# Binding an exposed strand on an Asp23/Gls24 protein

An exposed β-strand offers backbone groups that water already satisfies, so a binder must replace those hydrogen bonds while fitting the greasy and charged side chains nearby. That is the problem posed by this site on an Asp23/Gls24 family envelope stress response protein from Nocardiaceae, where a strand runs beside a helix and several loops.

Target sequence: MNDTARLLAQAAMQVEGVAGLHRGEFGEVATYLPGEQIAGVRLGESVGEIHLITDLRRNVWTVAEEVRAAAEQIAGMPIIVTVEDVVTEEQSDE

Starting minibinder, 92 residues: MVRIKLPKPDLKAILQLLKQGFELVGEKGDEMFLELREGKGESNTIILKEVPEKDKKILRKIKKKVSAKGRKVSEEELDKIIEEVKEEVKNQ

Modelled complex:
């Protein structure tokens, strides 16, 4: 159980286009472990949540859906993915 | 389930979303709603919160010009429409 939130965060960060995890507008989305916090992941008994920051190099919906699919396989329960911010700074495309 | 809710999106981000195939489908109060039109029967709605009025004017004009084409527009055509609208608003 404790490792699931960490695995979800790791899986989300590996999807191309994910720029980070988002704690929600008030910092409310996290999983709290002894001496550690997993930002952007909150697991309930029957449904989980992952909150993202994405870039716009890929279609934002496609990125979020890939996170949802990967996370559901790991968690074995429905996962709601919310994109709460996008990064629009010009990236160096050399 | 996927949700996309952007609390204070800047105009550059919104324009990039339009280039990804989202289009303005409505507004309510300070919120504007985009939808991915390529999806068959899927509702991929983006909620844009707290959009400044000057940005709304730009987005409405873009929607009007895109709709006037009566067909899908290419990314190149969309870029031209965006630049036209920015110039028109600057000259008001």
């Amino acid at each position: 159980m404790n490792d699931t939130a960490r695995l979800l965060a790791q899986a989300a960060m590996q999807v191309e286009g994910v720029a980070g995890l988002h704690r929600g507008e008030f910092g409310e989305v996290a999983t709290y472990l002894p001496g550690e916090q997993i930002a952007g992941v909150r697991l309930g008994e029957s449904v989980g949540e992952i909150h993202l920051i994405t870039d716009l190099r890929r279609n934002v919906w496609t990125v979020a859906e890939e996170v949802r699919a990967a996370a559901e396989q790991i968690a074995g329960m429905p996962i709601i993915v919310t994109v709460e911010d996008v990064v629009t700074e010009e990236q160096s495309d050399e | 389930m996927v949700r996309i809710k952007l609390p204070k999106p800047d105009l550059k981000a919104i324009l990039q979303l339009l280039k990804q195939g989202f289009e303005l489908v409505g507004e309510k109060g300070d919120e504007m709603f985009l939808e991915l039109r390529e999806g068959k029967g899927e509702s991929n709605t983006i909620i844009l919160k707290e959009v400044p009025e000057k940005d709304k004017k730009i987005l409405r004009k873009i929607k009007k010009k895109v709709s006037a084409k009566g067909r899908k527009v290419s990314e190149e055509e969309l870029d031209k429409i965006i630049e036209e609208v920015k110039e028109e608003v600057k000259n008001q």

Every structure and outcome described here is predicted by a model, not measured in an experiment.

At the start, the binder's first strand pairs with target I79, V81 and V83, its first helix meets target L56 to V60, and a loop reaches target W61. Each variant makes swaps in the best binder so far, called the baseline, and is compared with it. Swaps are kept only when the variant improves on the baseline.

## 1. K5->V/L6->R/F22->M

With K5->V/L6->R/F22->M, is predicted binding tightened or loosened?

Loosened, and greatly. In the baseline, binder K5 pairs its backbone with target V83, L6 rests against target D85 and V86, and F22 covers target V60. The variant cannot be placed reliably, so its contacts are unknown. Arginine may be hard to accommodate where leucine lay, but no swap is tested alone.

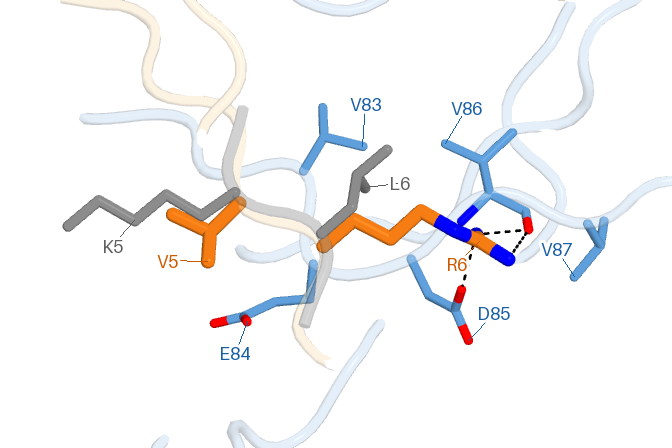
Binder swaps L6->R/K5->V near target V83 to V87, with old side chains gray, new ones orange and target residues blue. In every panel, a dashed line is a polar contact in that particular model; the text counts only contacts that most of the models share.

## 2. R3->V/D10->N/F22->I

Rank R3->V/D10->N/F22->I against the baseline: which is predicted to bind more strongly?

The baseline, by far. Binder V3 keeps the strand pairing and the contact with target T82, but lacks arginine's reach to target I80. I22 loses target V60, and loop residue N10 gives up a faint touch on target T88. Binder Q20 also loses its backbone hydrogen bond to target N59. Thinner packing may explain the decline.

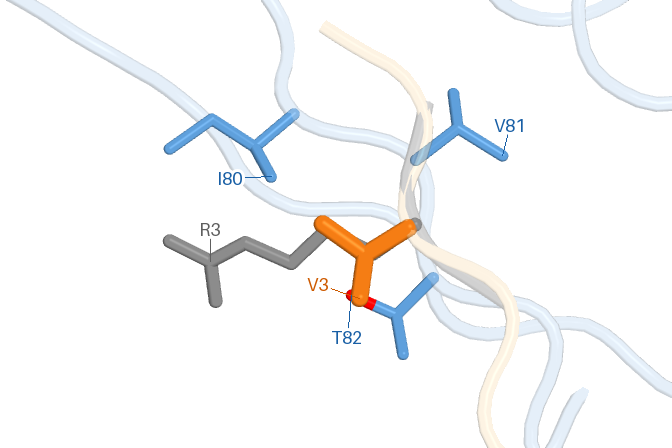
Binder swap R3->V beside target I80, V81 and T82.

## 3. P7->K/D30->K/N44->D

What is the predicted effect of P7->K/D30->K/N44->D on binding?

Positive, so this becomes the baseline. Binder P7 only grazes target E84, whereas K7 forms a salt bridge from the first strand to target E25. Loop position 30 makes no lasting contact either way, and D44 hydrogen-bonds to and leans on target W61 as N44 does. The new charge pair is the likeliest cause, though it is not isolated.

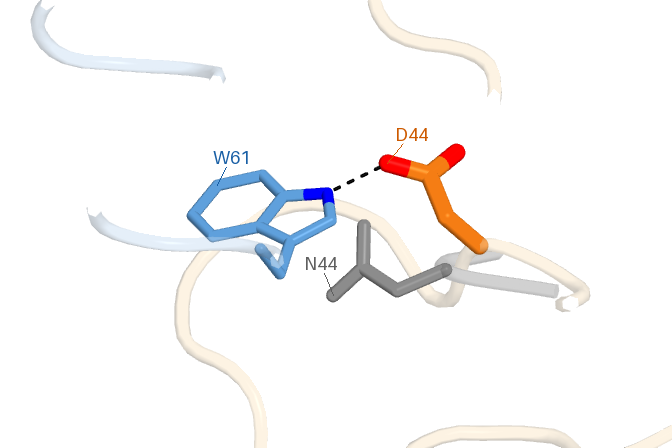
Binder swap N44->D beside target W61.

## 4. K12->S/Q20->S/F22->S

Is tighter or looser binding expected after K12->S/Q20->S/F22->S?

Looser. From the first helix, binder Q20 hydrogen-bonds to the backbone of target L56, R58 and V60, and also holds target N59. Serine, much shorter, keeps none of this. S22 loses target V60, and S12 loses the salt bridge to target E90. Any of these losses could contribute.

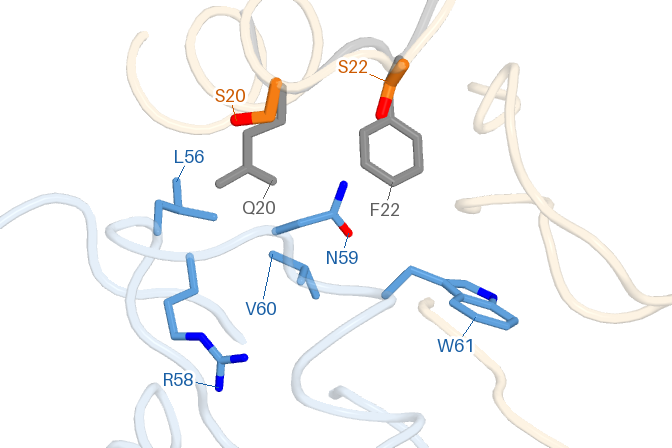
Binder swaps Q20->S/F22->S near target L56, R58, N59, V60 and W61.

## 5. L6->N/Q20->H/K40->V

With L6->N/Q20->H/K40->V, is modelled binding tightened or loosened?

Sharply loosened, and no dependable bound arrangement emerges. The swaps remove the binder leucine lying against target V83, D85 and V86 and the glutamine that grips the target backbone. Loop residue K40 has no regular partner to lose, so suspicion falls on the other two.

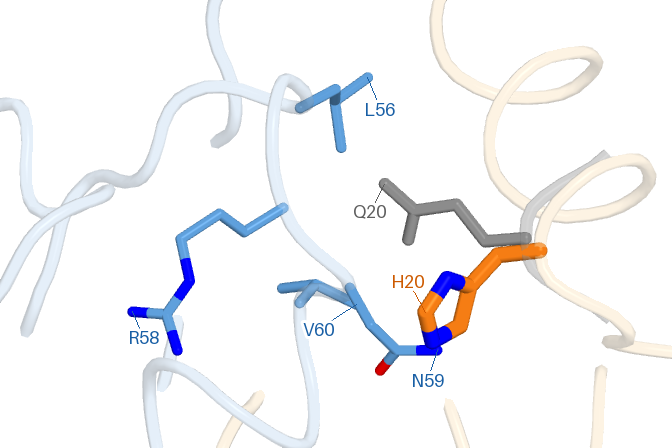
Binder swap Q20->H, overlaid on the baseline's pose, near target L56, R58, N59 and V60.

## 6. M1->Y/R3->D/K49->H

Which is predicted to bind more strongly, M1->Y/R3->D/K49->H or the baseline?

The baseline. Strand pairing survives, and binder Y1 picks up the contact with target I80 that position 3 drops. On the fourth strand, H49 loses the salt bridge that K49 makes to target E25. That lost attraction is one plausible cost, and the short D3 side chain another.

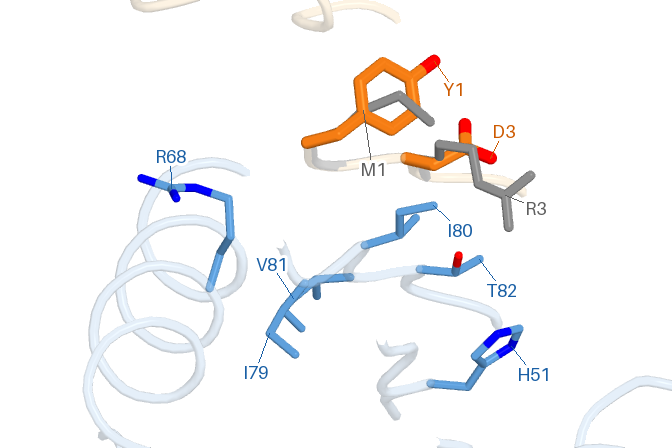
Binder swaps R3->D/M1->Y near target H51, R68 and I79 to T82.

## 7. K7->I/Q16->F/Q20->R

What is the computed effect of K7->I/Q16->F/Q20->R on binding?

Strongly negative. Binder I7 gains a backbone hydrogen bond to target E84, but offers target E25 a hydrocarbon in place of a countercharge. F16 meets target L56, as Q16 does. R20 keeps none of glutamine's contacts, and binder L17 and F22 come away from target V60. The lost polar contacts probably weigh heavily.

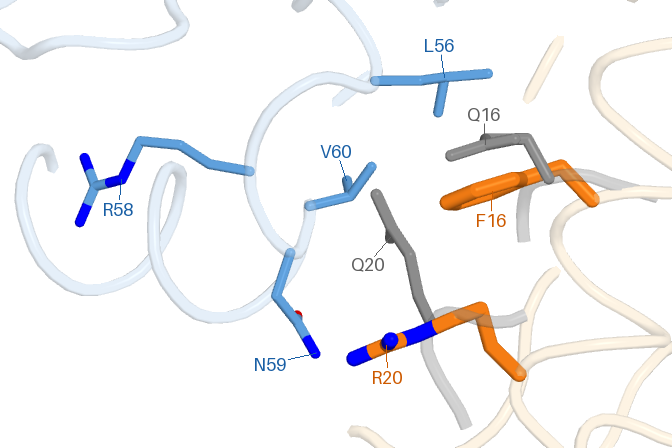
Binder swaps Q20->R/Q16->F near target L56, R58, N59 and V60.

## 8. K7->G/A13->N/L17->F

Tighter or looser predicted binding after K7->G/A13->N/L17->F?

Much looser. The binder helix actually touches more: N13 settles against target L56 and V86, and F17 adds target V86 to leucine's partners, L56 and V60. Glycine, however, removes the salt bridge to target E25 and generally destabilizes strands. That cost, or crowding by the larger helix residues, may outweigh the added contact.

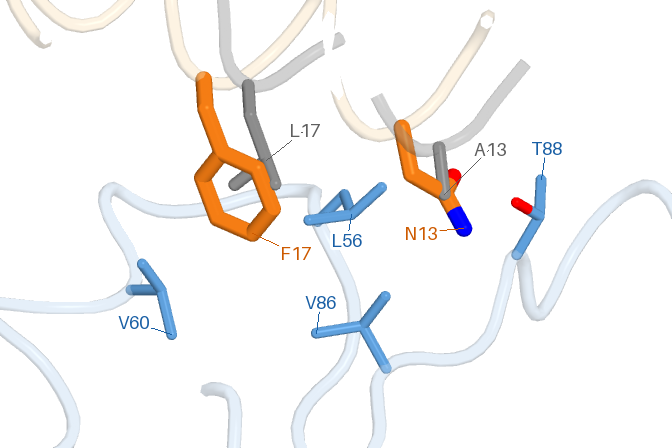
Binder swaps L17->F/A13->N near target L56, V60, V86 and T88.

## 9. Q20->Y/D44->A/I46->F

With Q20->Y/D44->A/I46->F, is binding expected to tighten or loosen?

To loosen, by the look of it. Binder Y20 hydrogen-bonds to the backbone of target L56, R57 and R58, but no longer V60. A44 still touches target W61 without bonding to it, F46 loses a glancing contact with target V60, and binder I4 leaves target W61. The hold on this end of the target helix seems to suffer.

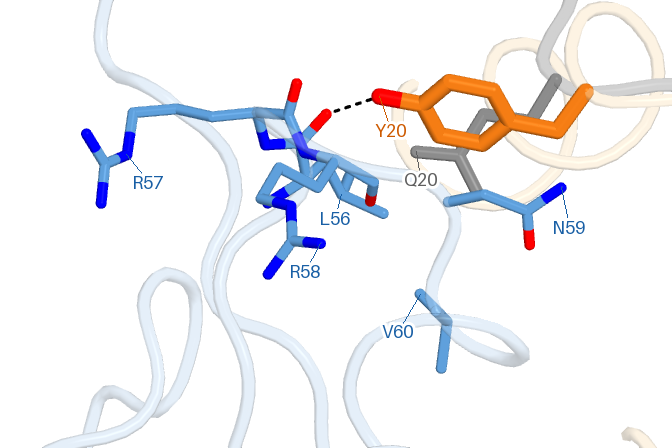
Binder swap Q20->Y beside target L56 to V60.

## 10. R3->E/F22->Y/D44->N

Rank R3->E/F22->Y/D44->N against the baseline: which has the stronger predicted binding?

Neither; they look equivalent, and the baseline stays. Binder E3 loses target I80 but keeps the strand pairing and hydrogen-bonds to target T82. Y22 trades target V60 for a hydrogen bond with target N59, while N44 holds target W61 as D44 does. Neither a positive charge at 3 nor a negative one at 44 appears essential, although effects could cancel.

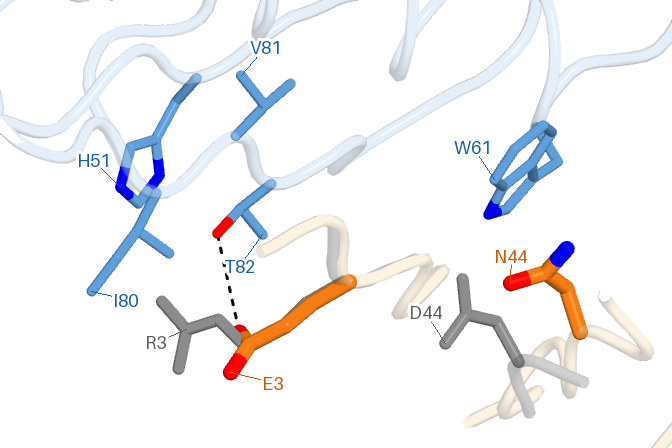
Binder swaps R3->E/D44->N near target H51, W61 and I80 to T82.

## 11. K5->F/Q20->I/D44->L

What is the predicted effect of K5->F/Q20->I/D44->L on binding?

Very negative, with no trustworthy placement on the target. Binder K5 normally lies against target T82 and pairs with target V83, while Q20 bonds to the target backbone and D44 to target W61. The new side chains are all hydrocarbons, unable to supply such hydrogen bonds, which may explain the decline.

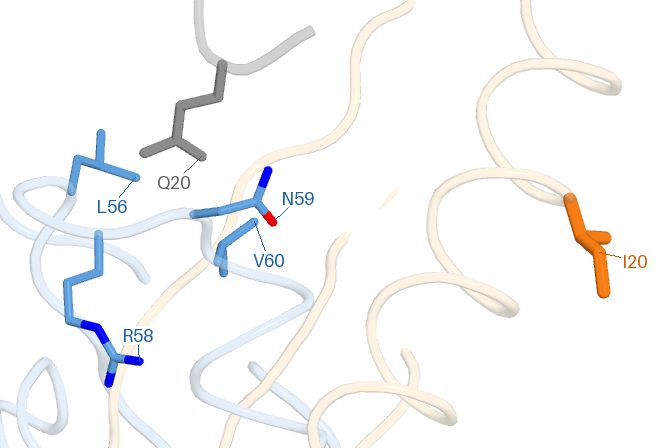
Binder swap Q20->I, overlaid on the baseline's pose, near target L56, R58, N59 and V60.

## 12. R3->Q/Q20->N/F22->L

Tighter or looser modelled binding after R3->Q/Q20->N/F22->L?

Looser. Binder N20 has glutamine's amide on a chain one carbon shorter and retains only the bond to target L56, suggesting that reach matters. Q3 keeps the strand pairing and bonds to target T82, but loses arginine's packing. L22 shifts from target V60 to W61. The salt bridge from binder K49 to target E25 also disappears.

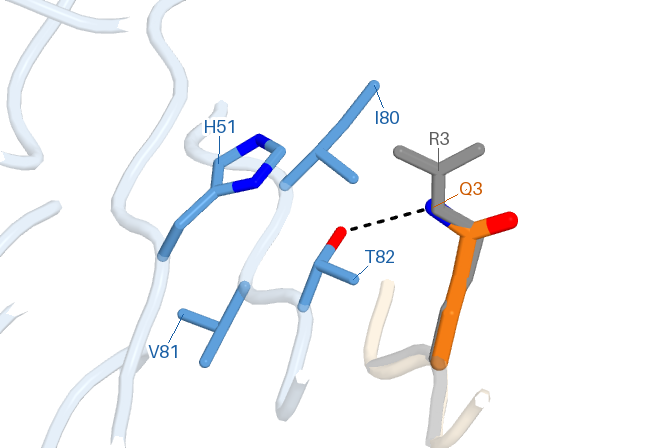
Binder swap R3->Q near target H51, I80, V81 and T82.

## 13. P9->I/D10->P/K12->E

With P9->I/D10->P/K12->E, is predicted binding tightened or loosened?

Tightened, by the look of it, and these swaps join the baseline. In the loop after the first strand, binder I9 rests on target V86, where P9 has no lasting contact. P10 loses a light touch on target T88, and E12 gives up the salt bridge to target E90, which thus looks dispensable. New hydrophobic contact may drive the gain, perhaps helped by the relocated proline.

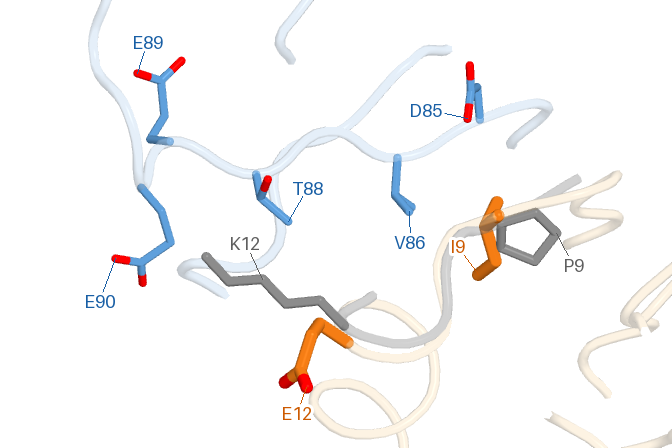
Binder swaps K12->E/P9->I near target D85, V86 and T88 to E90.

## 14. I14->K/Q16->V/K57->E

Which is predicted to bind more strongly, I14->K/Q16->V/K57->E or the baseline?

The variant appears stronger and becomes the baseline. Binder V16 takes over glutamine's contact with target L56, a sensible nonpolar match. Helix positions 14 and 57 stay clear of the target before and after, and binder L17 eases away from target L56 and V60. The contacts do not clearly explain this gain.

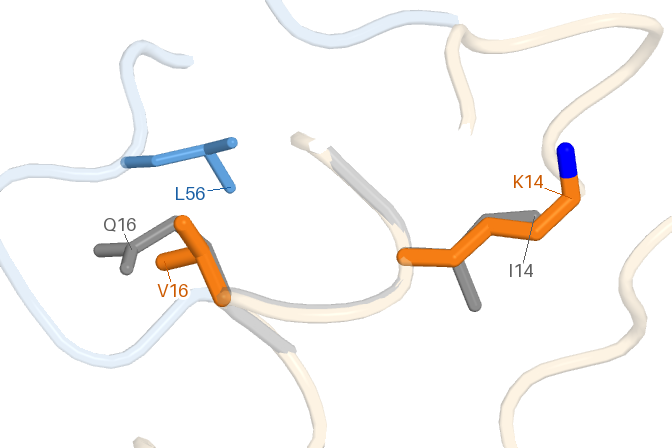
Binder swaps Q16->V/I14->K with target L56.

## 15. L17->Y/Q20->S/F22->N

What is the expected effect of L17->Y/Q20->S/F22->N on binding?

Heavily negative, and the variant's position on the target is uncertain. Binder L17 and F22 only skim the target in this baseline, whereas Q20 carries its full hydrogen-bond network. Losing that network is a likely cause, though the other swaps might disturb the binder's own packing.

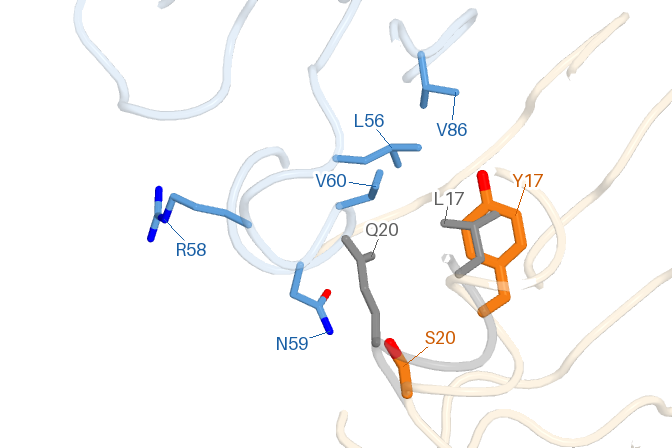
Binder swaps Q20->S/L17->Y, overlaid on the baseline's pose, near target L56, R58 to V60 and V86.

## 16. I9->V/A13->F/F22->N

Tighter or looser computed binding after I9->V/A13->F/F22->N?

Far looser. Binder V9 scarcely reaches target V86, and N22 loses phenylalanine's faint contacts. F13 spreads over target L56, V86, V87 and T88, a surface that alanine only brushes, yet binder Q20 lets go of target N59. A bulky residue at 13 may wedge the helix out of position.

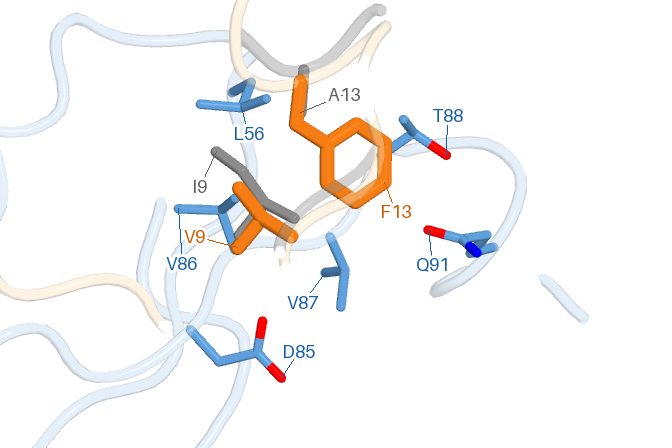
Binder swaps A13->F/I9->V near target L56, D85 to T88 and Q91.

## 17. V2->F/I4->K/I9->V

With V2->F/I4->K/I9->V, is predicted binding tightened or loosened?

Severely loosened, with no reliable complex to inspect. In the baseline, binder V2 fits against target A64, E65 and R68, I4 sits among target V60, W61 and V83, and I9 meets target V86. Lysine in I4's hydrophobic niche is probably costly, while F2 may be too large and V9 too short.

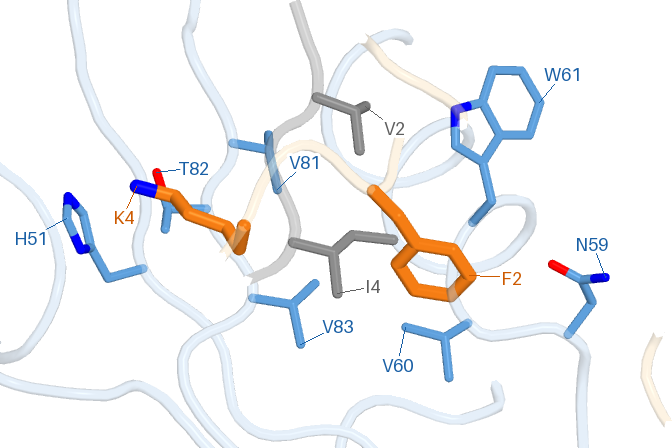
Binder swaps V2->F/I4->K, overlaid on the baseline's pose, near target N59 to W61 and V81 to V83.

## 18. M1->I/L6->Y/Q20->H

Rank M1->I/L6->Y/Q20->H against the baseline: which is expected to bind more strongly?

The baseline, by a wide margin. Binder H20 touches target R58 and N59 and keeps its own backbone bond to N59, but loses glutamine's bonds to the target backbone. Y6 exchanges target V86 for E84, and I1 loses its pairing with target I79. Mere contact at 20 seems a poor substitute, though all three swaps may contribute.

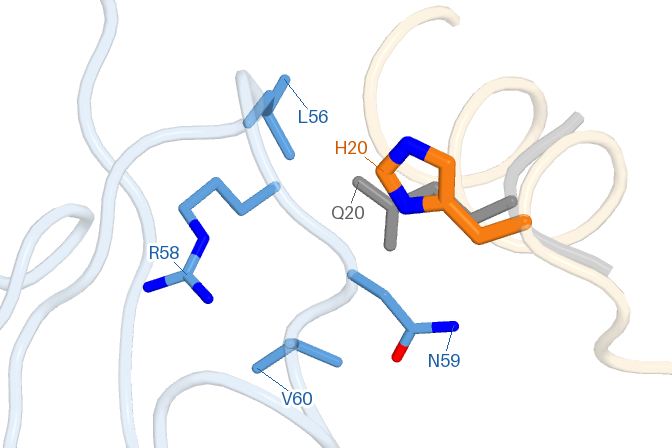
Binder swap Q20->H near target L56, R58, N59 and V60.

## 19. V2->S/R3->L/L36->F

What is the modelled effect of V2->S/R3->L/L36->F on binding?

Negative. Binder S2 touches target W61 and hydrogen-bonds to target E65, but gives up valine's fit against target A64, E65 and R68. L3 keeps the strand pairing while losing target I80 and the hydrogen bond to target T82. Position 36 merely grazes target N59 either way, so the first-strand swaps are the likelier cause.

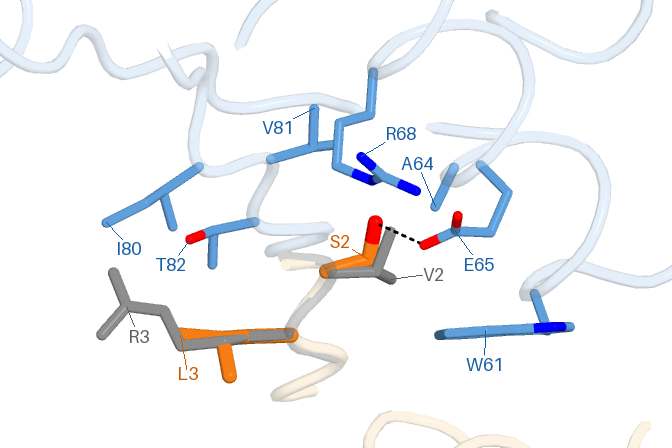
Binder swaps R3->L/V2->S near target W61, A64, E65, R68 and I80 to T82.

## What this target asks of a binder

The best design is variant 14, which is predicted to bind far better than the start. It carries P7->K/D30->K/N44->D, P9->I/D10->P/K12->E and I14->K/Q16->V/K57->E.

Final sequence: MVRIKLKKIPLEAKLVLLKQGFELVGEKGKEMFLELREGKGESDTIILKEVPEKDKEILRKIKKKVSAKGRKVSEEELDKIIEEVKEEVKNQ

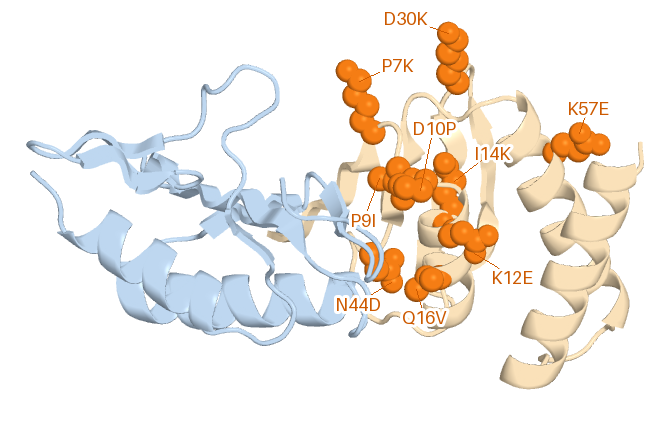
The whole final complex, with the target pale blue, the binder pale orange and side chains that differ from the start as orange spheres.

Because swaps always come in groups, the preference at any one position is an inference. The predictions favor a binder strand paired with target I79, V81 and V83 and carrying moderately sized aliphatic side chains: V2 against the target helix, I4 among target V60, W61 and V83, and L6 beside target V86. Variants with polar, charged or aromatic residues at these positions all fare worse. Binder position 3 accepts arginine or, apparently, glutamate.

On the binder helix, the predictions consistently favor Q20, whose amide has the reach to bond with the backbone of target L56, R58 and V60. Every variant that replaces it falls behind. They also favor a small residue at 13 and an aromatic ring at 22, with aspartate or asparagine at loop position 44 beside target W61.

The predicted gains come with a binder lysine at 7 facing target E25, isoleucine at 9 on target V86 and valine at 16 on target L56, while the salt bridge to target E90 appears expendable. The predictions argue against putting charge into the hydrophobic patch, replacing hydrogen-bonding side chains at 20 and 44 with hydrocarbons, and adding bulk simply to touch more of the target.